Mutating a minibinder against a NusG-like N-terminal domain

The chemical problem at this site is to cover exposed aromatic side chains while also suiting the charged and polar groups around them. The target is a bacterial NusG-like N-terminal domain-containing protein, possibly represented by a single domain, and the binder is a helical protein of 64 residues. All structures and changes in binding described here are computed, and none is measured.

Target sequence: MIDQRASYWYAFVTKPRHEKKADEALKAAGIESYLPLKKTLNKWKDRKKWVETPLFSCYIFSQIPYVNRYDVIKIPSVVRIVGFHNQPTPVRSEEITAVRQLLSGDHHLFVHDGPLPGDSVRIKSGPLIGLEGQLVEFRRGRWFVIYIEAIGKSVLVDMNEHLVEKVETILFHRL

Starting binder sequence: NEEELYRRFERRAKKIAKKIEGLPPEDRESLMRMLERPERTAKDNIDAGFQGLEFLEYVLKDDQ

Structure prediction before any mutation:
Amino acid sequence: MIDQRASYWYAFVTKPRHEKKADEALKAAGIESYLPLKKTLNKWKDRKKWVETPLFSCYIFSQIPYVNRYDVIKIPSVVRIVGFHNQPTPVRSEEITAVRQLLSGDHHLFVHDGPLPGDSVRIKSGPLIGLEGQLVEFRRGRWFVIYIEAIGKSVLVDMNEHLVEKVETILFHRL
Amino acid sequence: NEEELYRRFERRAKKIAKKIEGLPPEDRESLMRMLERPERTAKDNIDAGFQGLEFLEYVLKDDQ
């Protein structure tokens, strides 16, 4: 269905806590990689330290032709490509772009396994303008959610602090 | 070690479950369903399991 010689984003599973090592090895090999990192306050003995931790534990993304997937898999920190063995399962480039955009701001981001149902919306203004996702109401809060289908993960952003009046409902016109 | 990490995960998940049980019924069912996902994930990927608990812990923080 897709051209296996064209470059697309694919997700790869890493060994636990090897995400940064995998990223370093891919970059050293000249292979385009993206490891989404979020800032986390780490308590270390008698002080606090900001560290960058993987947004998606045990995942890293790489932009490659599918036929080149073994150049990534041979890296020791990499376990496998996400998906079926013989079936390409690319990550949509819009999803990669959305993750980059979410991480460029100072937003509280959370991850949930699986999709979250909600109204389809588009952000109309601000630093997240143009992003499409789900608006989910949950325990008196409003959350903007982007689902990364290939890895089965949702990323949630708290709308109550920054984005409440900046969305529009995407209407379905196929009726 | 892996056993200690999983015990820490179970402790946090049980604390979350206790907080959910104290909520109104309409909130309880949906939050318990959301807790099931990190519990399954932790069996294969403990760090991803912990990530799944963070959202629940945030929305269940003590309010006034």

The binder's second and third helices face a surface that includes target Phe110, His112, Phe138 and Trp143, with Arg17, Asp113, Arg139 and Arg140 supplying charge. Each step mutates the template, meaning the best binder so far, and is compared with it.

Step 1. The mutation p.Phe55Trp enlarges a residue in the binder's third helix that packs against target Phe110, Phe138, Trp143 and Leu156. Compared with the template, the variant shows a loss of predicted affinity and is set aside. Tryptophan touches the same four residues, so the contacts alone do not explain the loss. The larger ring may fit less comfortably among them.

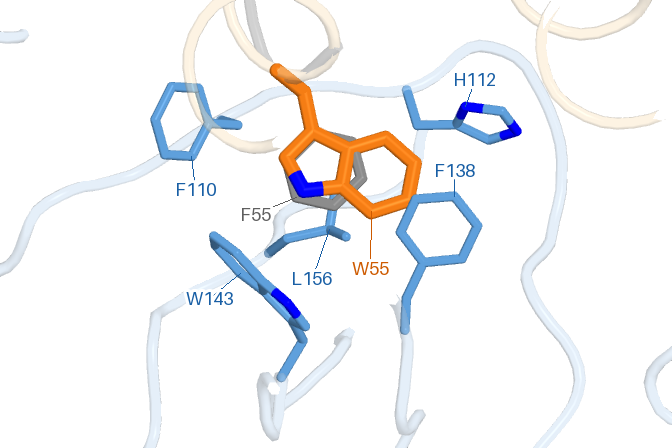
The p.Phe55Trp site with target Phe110, His112, Phe138, Trp143 and Leu156, showing the old side chain in gray, the new one in orange and target residues in blue. Here and below, any dashes link polar atoms that lie close in one sampled model; some don't hold up in repeat predictions, and the text doesn't count them.

Step 2. The mutation p.Leu23Asp places a negative charge in a binder loop, where leucine rests against target Arg139. Its predicted effect is to weaken binding greatly, and the template stays. No reliable bound arrangement emerges. Although aspartate could in principle pair with arginine, a charge may be poorly accommodated in this spot or may disturb the loop.

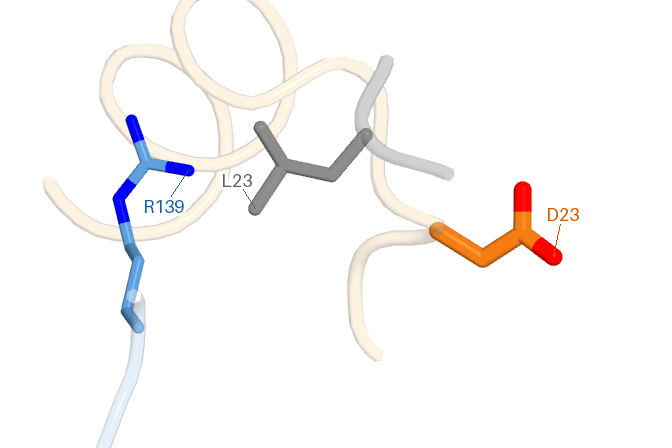
The p.Leu23Asp variant laid onto the template's pose, beside target Arg139.

Step 3. The mutations p.Met34Val and p.Gln51Tyr come together. Binder Met34, in the second helix, packs against target His112 and Phe138. Binder Gln51, in the third, hydrogen bonds to the backbone of target Pro54, Leu55 and Ser57 and to the Ser57 side chain. In the model, the pair sharply reduces binding and is dropped. The binder cannot be placed with confidence. Valine lacks methionine's reach and tyrosine cannot reproduce the amide's hydrogen bonds, so either could be responsible.

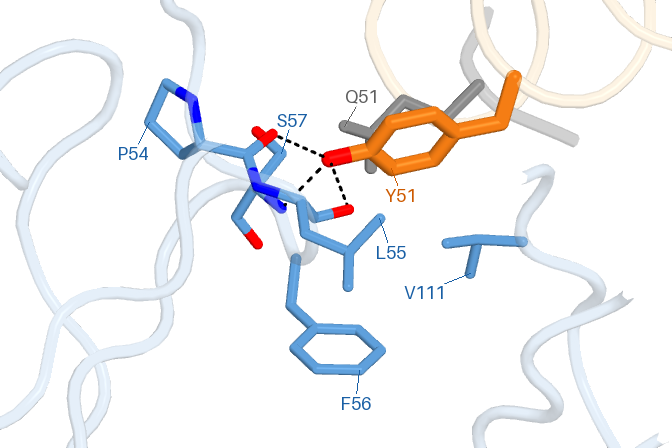
The p.Gln51Tyr site with target Pro54, Leu55, Phe56, Ser57 and Val111.

Step 4. The mutations p.Ala48Tyr and p.Asp63Trp introduce two large rings. Binder Ala48, in the third helix, grazes target Ser57 and Lys153, while Asp63, in the binder's tail, forms salt bridges with target Arg139 and Arg140. The variant's predicted grip is much looser than before, and it is discarded. Its position on the target is uncertain. Crowding at position 48 and the loss of charge pairing at position 63 are both plausible causes.

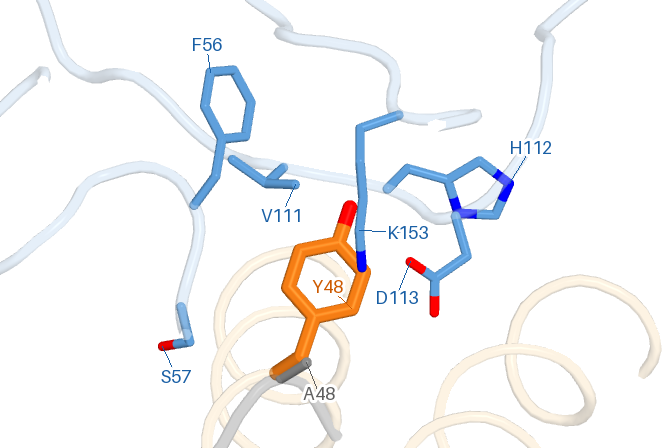
The p.Ala48Tyr site laid onto the template's pose, with target Phe56, Ser57, Val111, His112, Asp113 and Lys153.

Step 5. The mutation p.Pro38Asp replaces a proline in the binder's second helix that makes only marginal contact with target Asp113. With this change, the complex is expected to form more readily, and the variant becomes the template. Asp38 lightly touches target His112, while binder Gln51 loses its hydrogen bond to the target Ser57 backbone. These contacts hardly explain the gain. Removing proline may relax the helix, and a carboxylate may suit the neighboring histidine.

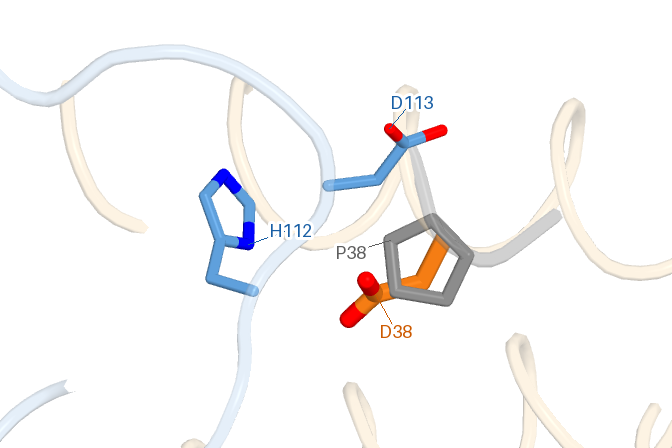
The p.Pro38Asp site with target His112 and Asp113.

Step 6. The mutation p.Asp44Arg reverses a charge in the binder's second helix, at a residue with no consistent target contact. The variant is predicted to be a much weaker binder than the template, which is retained. No dependable pose is found. A long cation might be repelled by nearby target Lys153 or upset the binder's own charge pairing, but neither explanation is established.

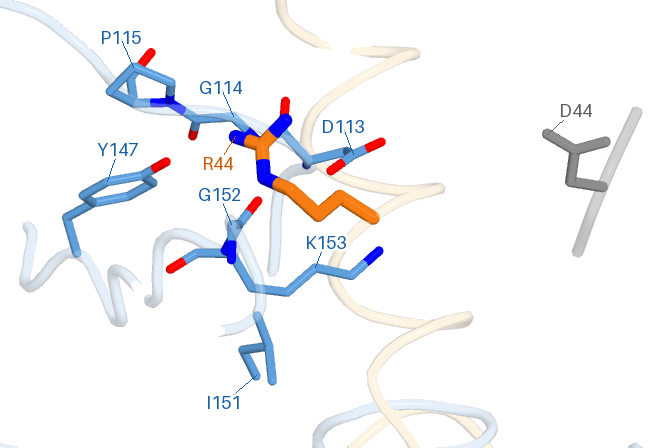
The p.Asp44Arg variant laid onto the template's pose, with target Asp113, Gly114, Pro115, Tyr147, Ile151, Gly152 and Lys153.

Step 7. The mutation p.Met34Ser shortens a binder side chain that now packs against target His112, Leu116 and Phe138. Relative to the template, the variant shows a large loss of computed affinity and is not kept. The binder shifts on the target, and Ser34 hydrogen bonds to target Arg80 instead. A small polar residue leaves the original patch uncovered, which suggests that methionine helps hold the binder in position.

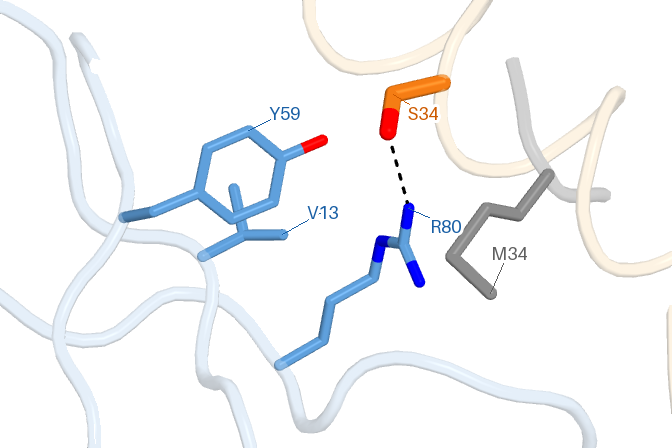
The p.Met34Ser site with target Val13, Tyr59 and Arg80, with the old binder laid onto the new pose.

Step 8. The mutation p.Arg8Glu reverses a charge in the binder's first helix, where arginine makes no lasting contact with the target. It leaves predicted binding about as it is, and the template is unchanged. Glutamate likewise finds no partner, so the position probably lies too far from the interface for its charge to matter.

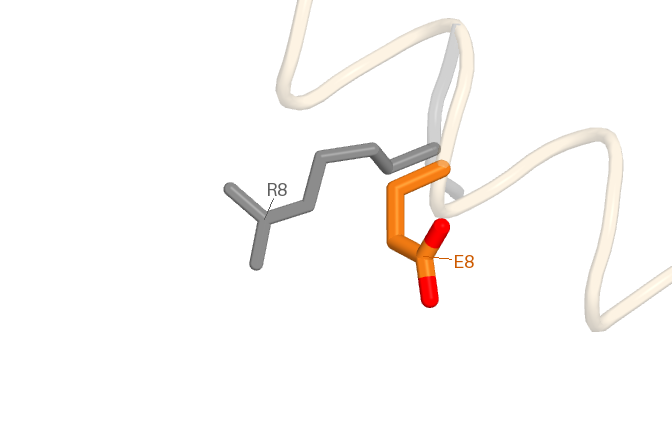
The p.Arg8Glu site, with no target residue close enough to be drawn.

Step 9. The mutations p.Phe55Leu and p.Val59Leu alter successive turns of the binder's third helix. Phe55 sits among target Phe110, Phe138, Trp143 and Leu156, and Val59 lies against target Trp143. Together they greatly reduce modelled binding and are dropped. The complex has no well-defined pose. Both replacements are hydrophobic, so shape probably matters here, although the effects of the lost ring and the longer side chain cannot be separated.

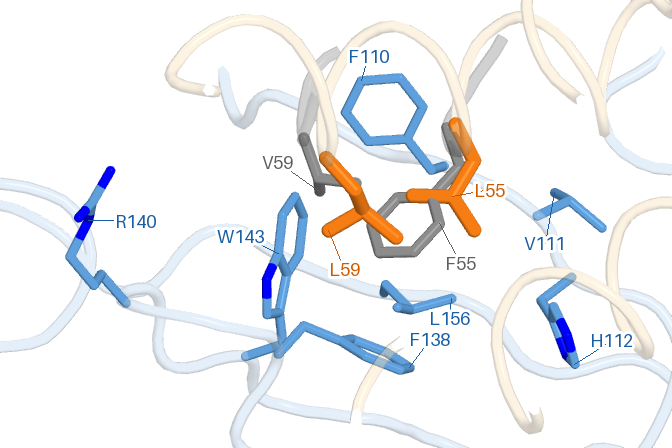
The p.Phe55Leu and p.Val59Leu sites with target Phe110, Val111, His112, Phe138, Arg140, Trp143 and Leu156.

Step 10. The mutations p.Met34Phe and p.Tyr58Ser are combined. Binder Met34 covers target His112, Leu116 and Phe138. Binder Tyr58, in the third helix, packs against target His108, Phe110 and Trp143 and hydrogen bonds to Asp158. The variant's computed hold is far looser than the template's, and it is set aside. Phe34 keeps all of methionine's partners, whereas Ser58 touches only target Phe110. The missing tyrosine is the more evident cause, but a poor fit of Phe34 is not excluded.

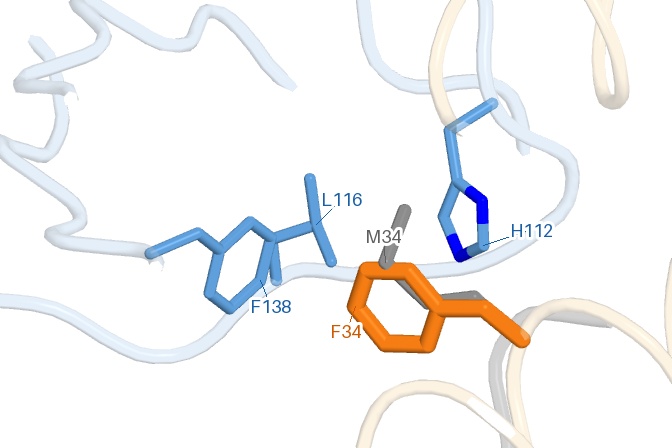
The p.Met34Phe site with target His112, Leu116 and Phe138.

Step 11. The mutation p.Leu31Ile changes the branching of a residue in the binder's second helix that packs against target Phe138. The complex is predicted to form about as readily as before, so Leu31 stays. Isoleucine keeps the contact, and binder Val59 gains packing against target Phe138 and Arg139 without evident benefit. Either isomer appears to supply enough nonpolar surface.

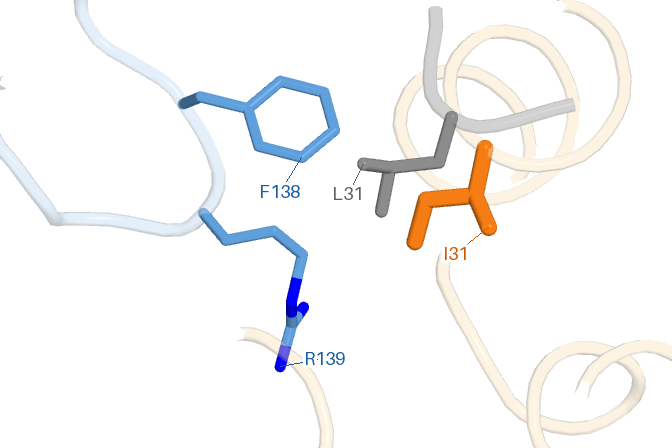
The p.Leu31Ile site with target Phe138 and Arg139.

Step 12. The mutation p.Tyr58Val removes the binder ring that lies against target His108, Phe110 and Trp143, along with its hydrogen bond to target Asp158. By prediction, the variant is a weaker binder than the template and is not adopted. Valine still touches target Phe110 and Trp143 but reaches neither His108 nor Asp158. Tyrosine's length and hydroxyl probably add something that a compact nonpolar residue cannot.

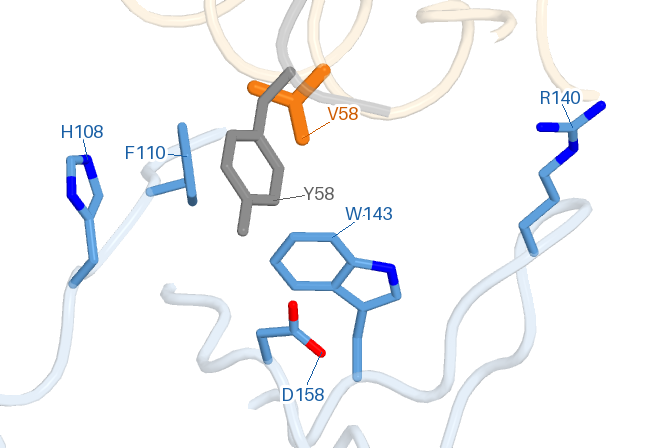
The p.Tyr58Val site with target His108, Phe110, Arg140, Trp143 and Asp158.

Step 13. The mutations p.Leu5Phe and p.Asp27Gln affect the binder's first and second helices, where Leu5 brushes target Arg17 and Asp27 brushes target Arg139. The variant shows essentially no change in predicted affinity, and the template stands. Phe5 packs against target Arg17, Gln27 remains a marginal contact, and binder Val59 gains a backbone hydrogen bond to target Arg139. These peripheral contacts may be too exposed to contribute much.

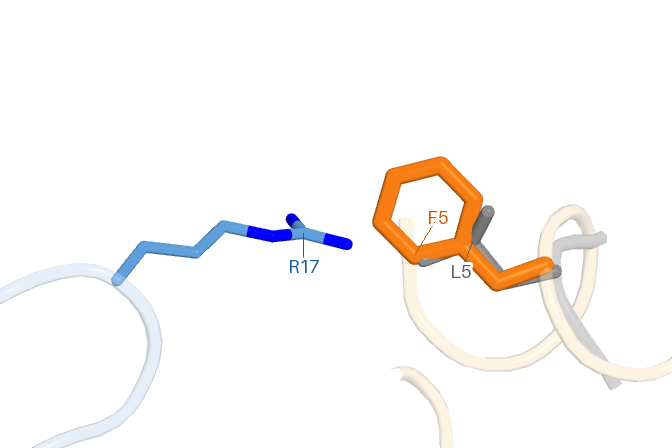
The p.Leu5Phe site with target Arg17.

Step 14. The mutations p.Thr41Asn and p.Tyr58Phe each remove a hydroxyl. Binder Thr41, in the second helix, packs against and hydrogen bonds to target Asp113. Binder Tyr58 bonds to target Asp158 and contacts His108, Phe110 and Trp143. The computed effect is to weaken binding greatly, and neither mutation is kept. Asn41 retains the hydrogen bond but not the packing, Phe58 loses target His108 and Asp158, and binder Met34 loses target Leu116. Either mutation, or both, could account for the result.

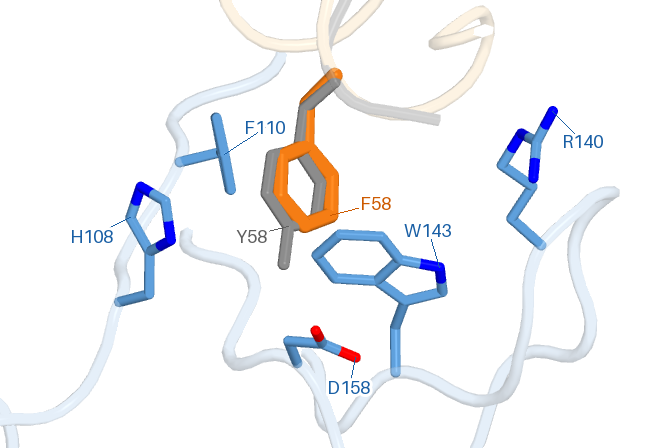
The p.Tyr58Phe site with target His108, Phe110, Arg140, Trp143 and Asp158.

Step 15. The mutations p.Ser30Met and p.Arg37Ile make the binder's second helix more hydrophobic. Ser30 has no regular target contact, and Arg37 packs against target His112 and Asp113. The pair boosts predicted binding, and the variant becomes the template. Met30 reaches target Pro117 and Phe138, while Ile37 keeps arginine's partners. The extra nonpolar coverage is a likely reason, although neither mutation is tested alone.

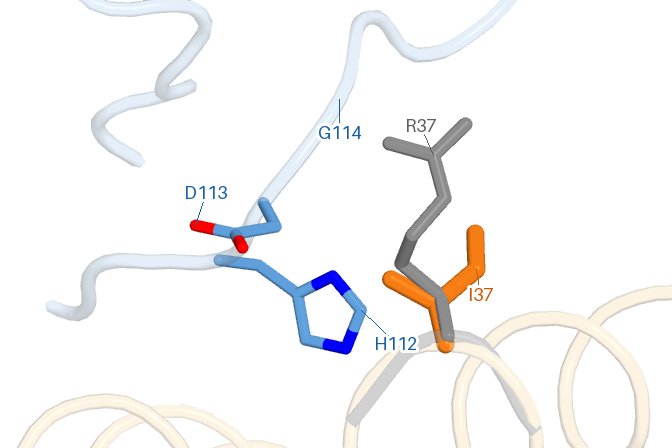
The p.Arg37Ile site with target His112, Asp113 and Gly114.

Step 16. The mutation p.Leu23Val shortens the binder loop residue that rests on target Arg139. The modelled grip is about as tight as before, and leucine is retained. Valine makes only slight contact with the arginine, binder Val59 gains a backbone hydrogen bond to it, and binder Met30 loses target Pro117. This tolerance suggests that the loss in step 2 stems from aspartate itself more than from reduced packing.

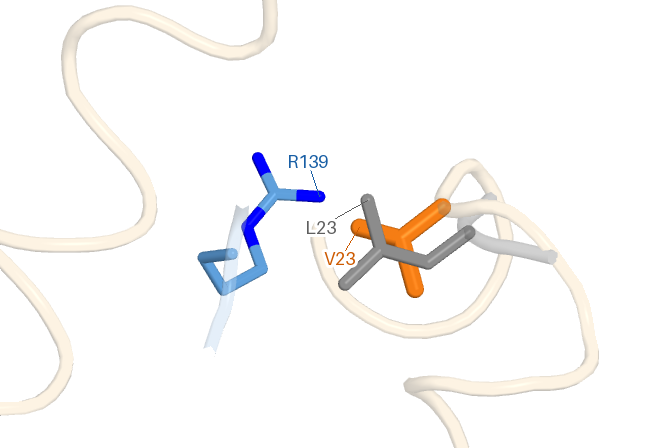
The p.Leu23Val site with target Arg139.

Step 17. The mutation p.Asp38Phe replaces a binder carboxylate that, in the current template, hydrogen bonds to and packs against target His112. The complex is expected to form far less readily, so Asp38 stays. Phenylalanine keeps the packing but cannot make the bond. Binder Val59 gains target Phe138, but Met30, Ile37 and Glu54 lose target Pro117, Asp113 and Phe110, respectively. The bulky ring may unsettle the wider interface as well as removing a polar contact.

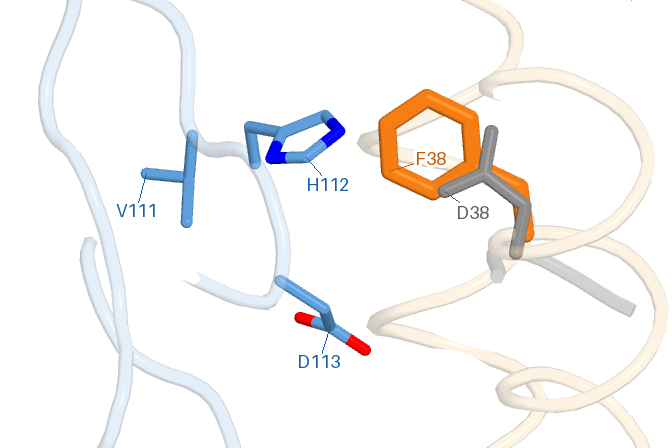
The p.Asp38Phe site with target Val111, His112 and Asp113.

Step 18. The mutations p.Leu23Ala and p.Glu54Gln trim the binder's loop contact with target Arg139 and neutralize a third-helix residue that packs against target Phe110. The variant is predicted to bind about as well as the template, which remains in place. Ala23 only skims target Arg139, and Gln54 only skims target Lys38 and Phe110. Neither original contact seems essential.

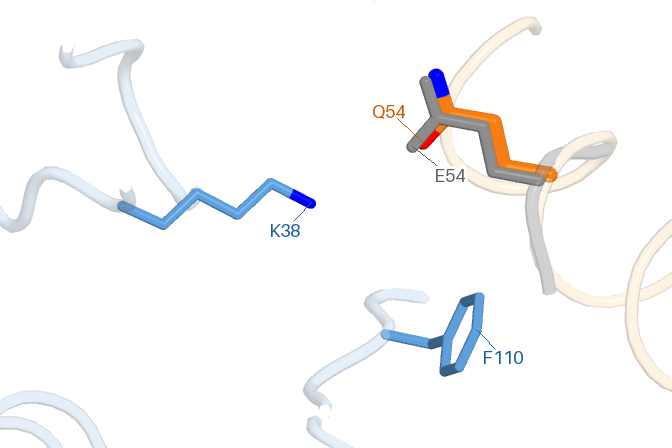
The p.Glu54Gln site with target Lys38 and Phe110.

Step 19. The mutations p.Thr41Asn and p.Gly52Ala are made together. Binder Thr41 packs against and bonds to target Asp113, while Gly52, in the third helix, lies just within reach of target Val111 and His112. The variant shows a large loss of predicted affinity and is dropped. Asn41 again keeps only the hydrogen bond, and Ala52 grazes target Val111. Binder Met34 loses target Phe138 and binder Asn45 loses its bond to the target Ser57 backbone, although binder Val59 and Leu60 gain contacts around target Phe138 and Arg139. Asn41 is common to this loss and that of step 14, but the added methyl at position 52 could also push the helix outward.

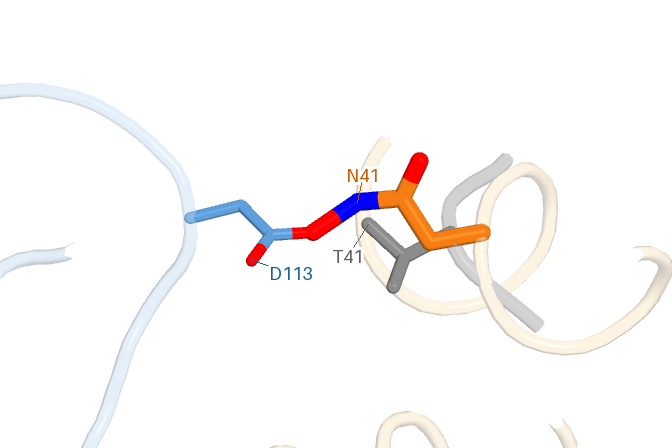
The p.Thr41Asn site with target Asp113.

The best design overall is the template from step 15, carrying p.Ser30Met, p.Arg37Ile and p.Pro38Asp. It is predicted to bind far better than the starting design, and its interface is modelled with confidence.

Final binder sequence: NEEELYRRFERRAKKIAKKIEGLPPEDREMLMRMLEIDERTAKDNIDAGFQGLEFLEYVLKDDQ

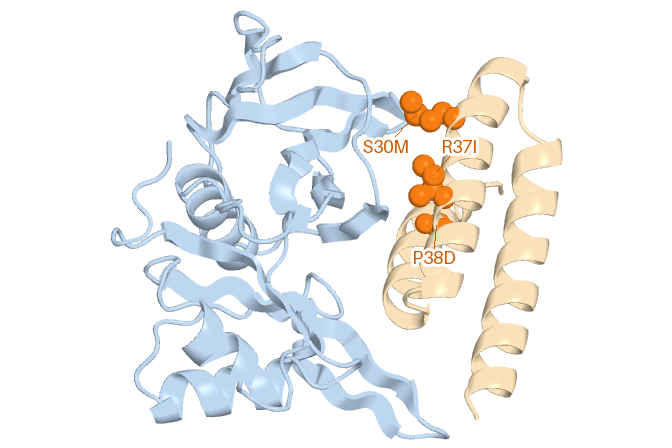
The final complex, with the target in pale blue, the binder in pale orange and side chains that differ from the start as orange spheres.

For this target, the predictions favor a closely fitted hydrophobic center. Binder position 55 prefers phenylalanine to tryptophan among target Phe110, Phe138, Trp143 and Leu156. Position 58 favors tyrosine, which spans target Phe110 and Trp143 and, in the final model, hydrogen bonds to His108. Position 34 favors a long nonpolar side chain, methionine, across target His112, Leu116 and Phe138. Leucine or isoleucine serves at position 31, and Met30 with Ile37 improves predicted binding as a pair.

Around this center, the predictions favor aspartate over proline or phenylalanine at binder position 38, beside target His112. The best model also pairs binder Thr41 with target Asp113, binder Asn45 with target Ser57, and binder Gln51 with the backbone of target Pro54 and Leu55. Binder Asp47 and Asp63 form salt bridges with target Arg17 and Arg139, respectively. None of these five binder residues is tested singly.

The predictions disfavor aspartate at binder position 23, arginine at 44, serine at 34 and valine at 58. Larger residues at 48, 52 and 59 and asparagine at 41 call for caution, though they appear only in combinations. Binder positions 5, 8, 27 and 54 tolerate the mutations tried, as does position 23 when it stays nonpolar.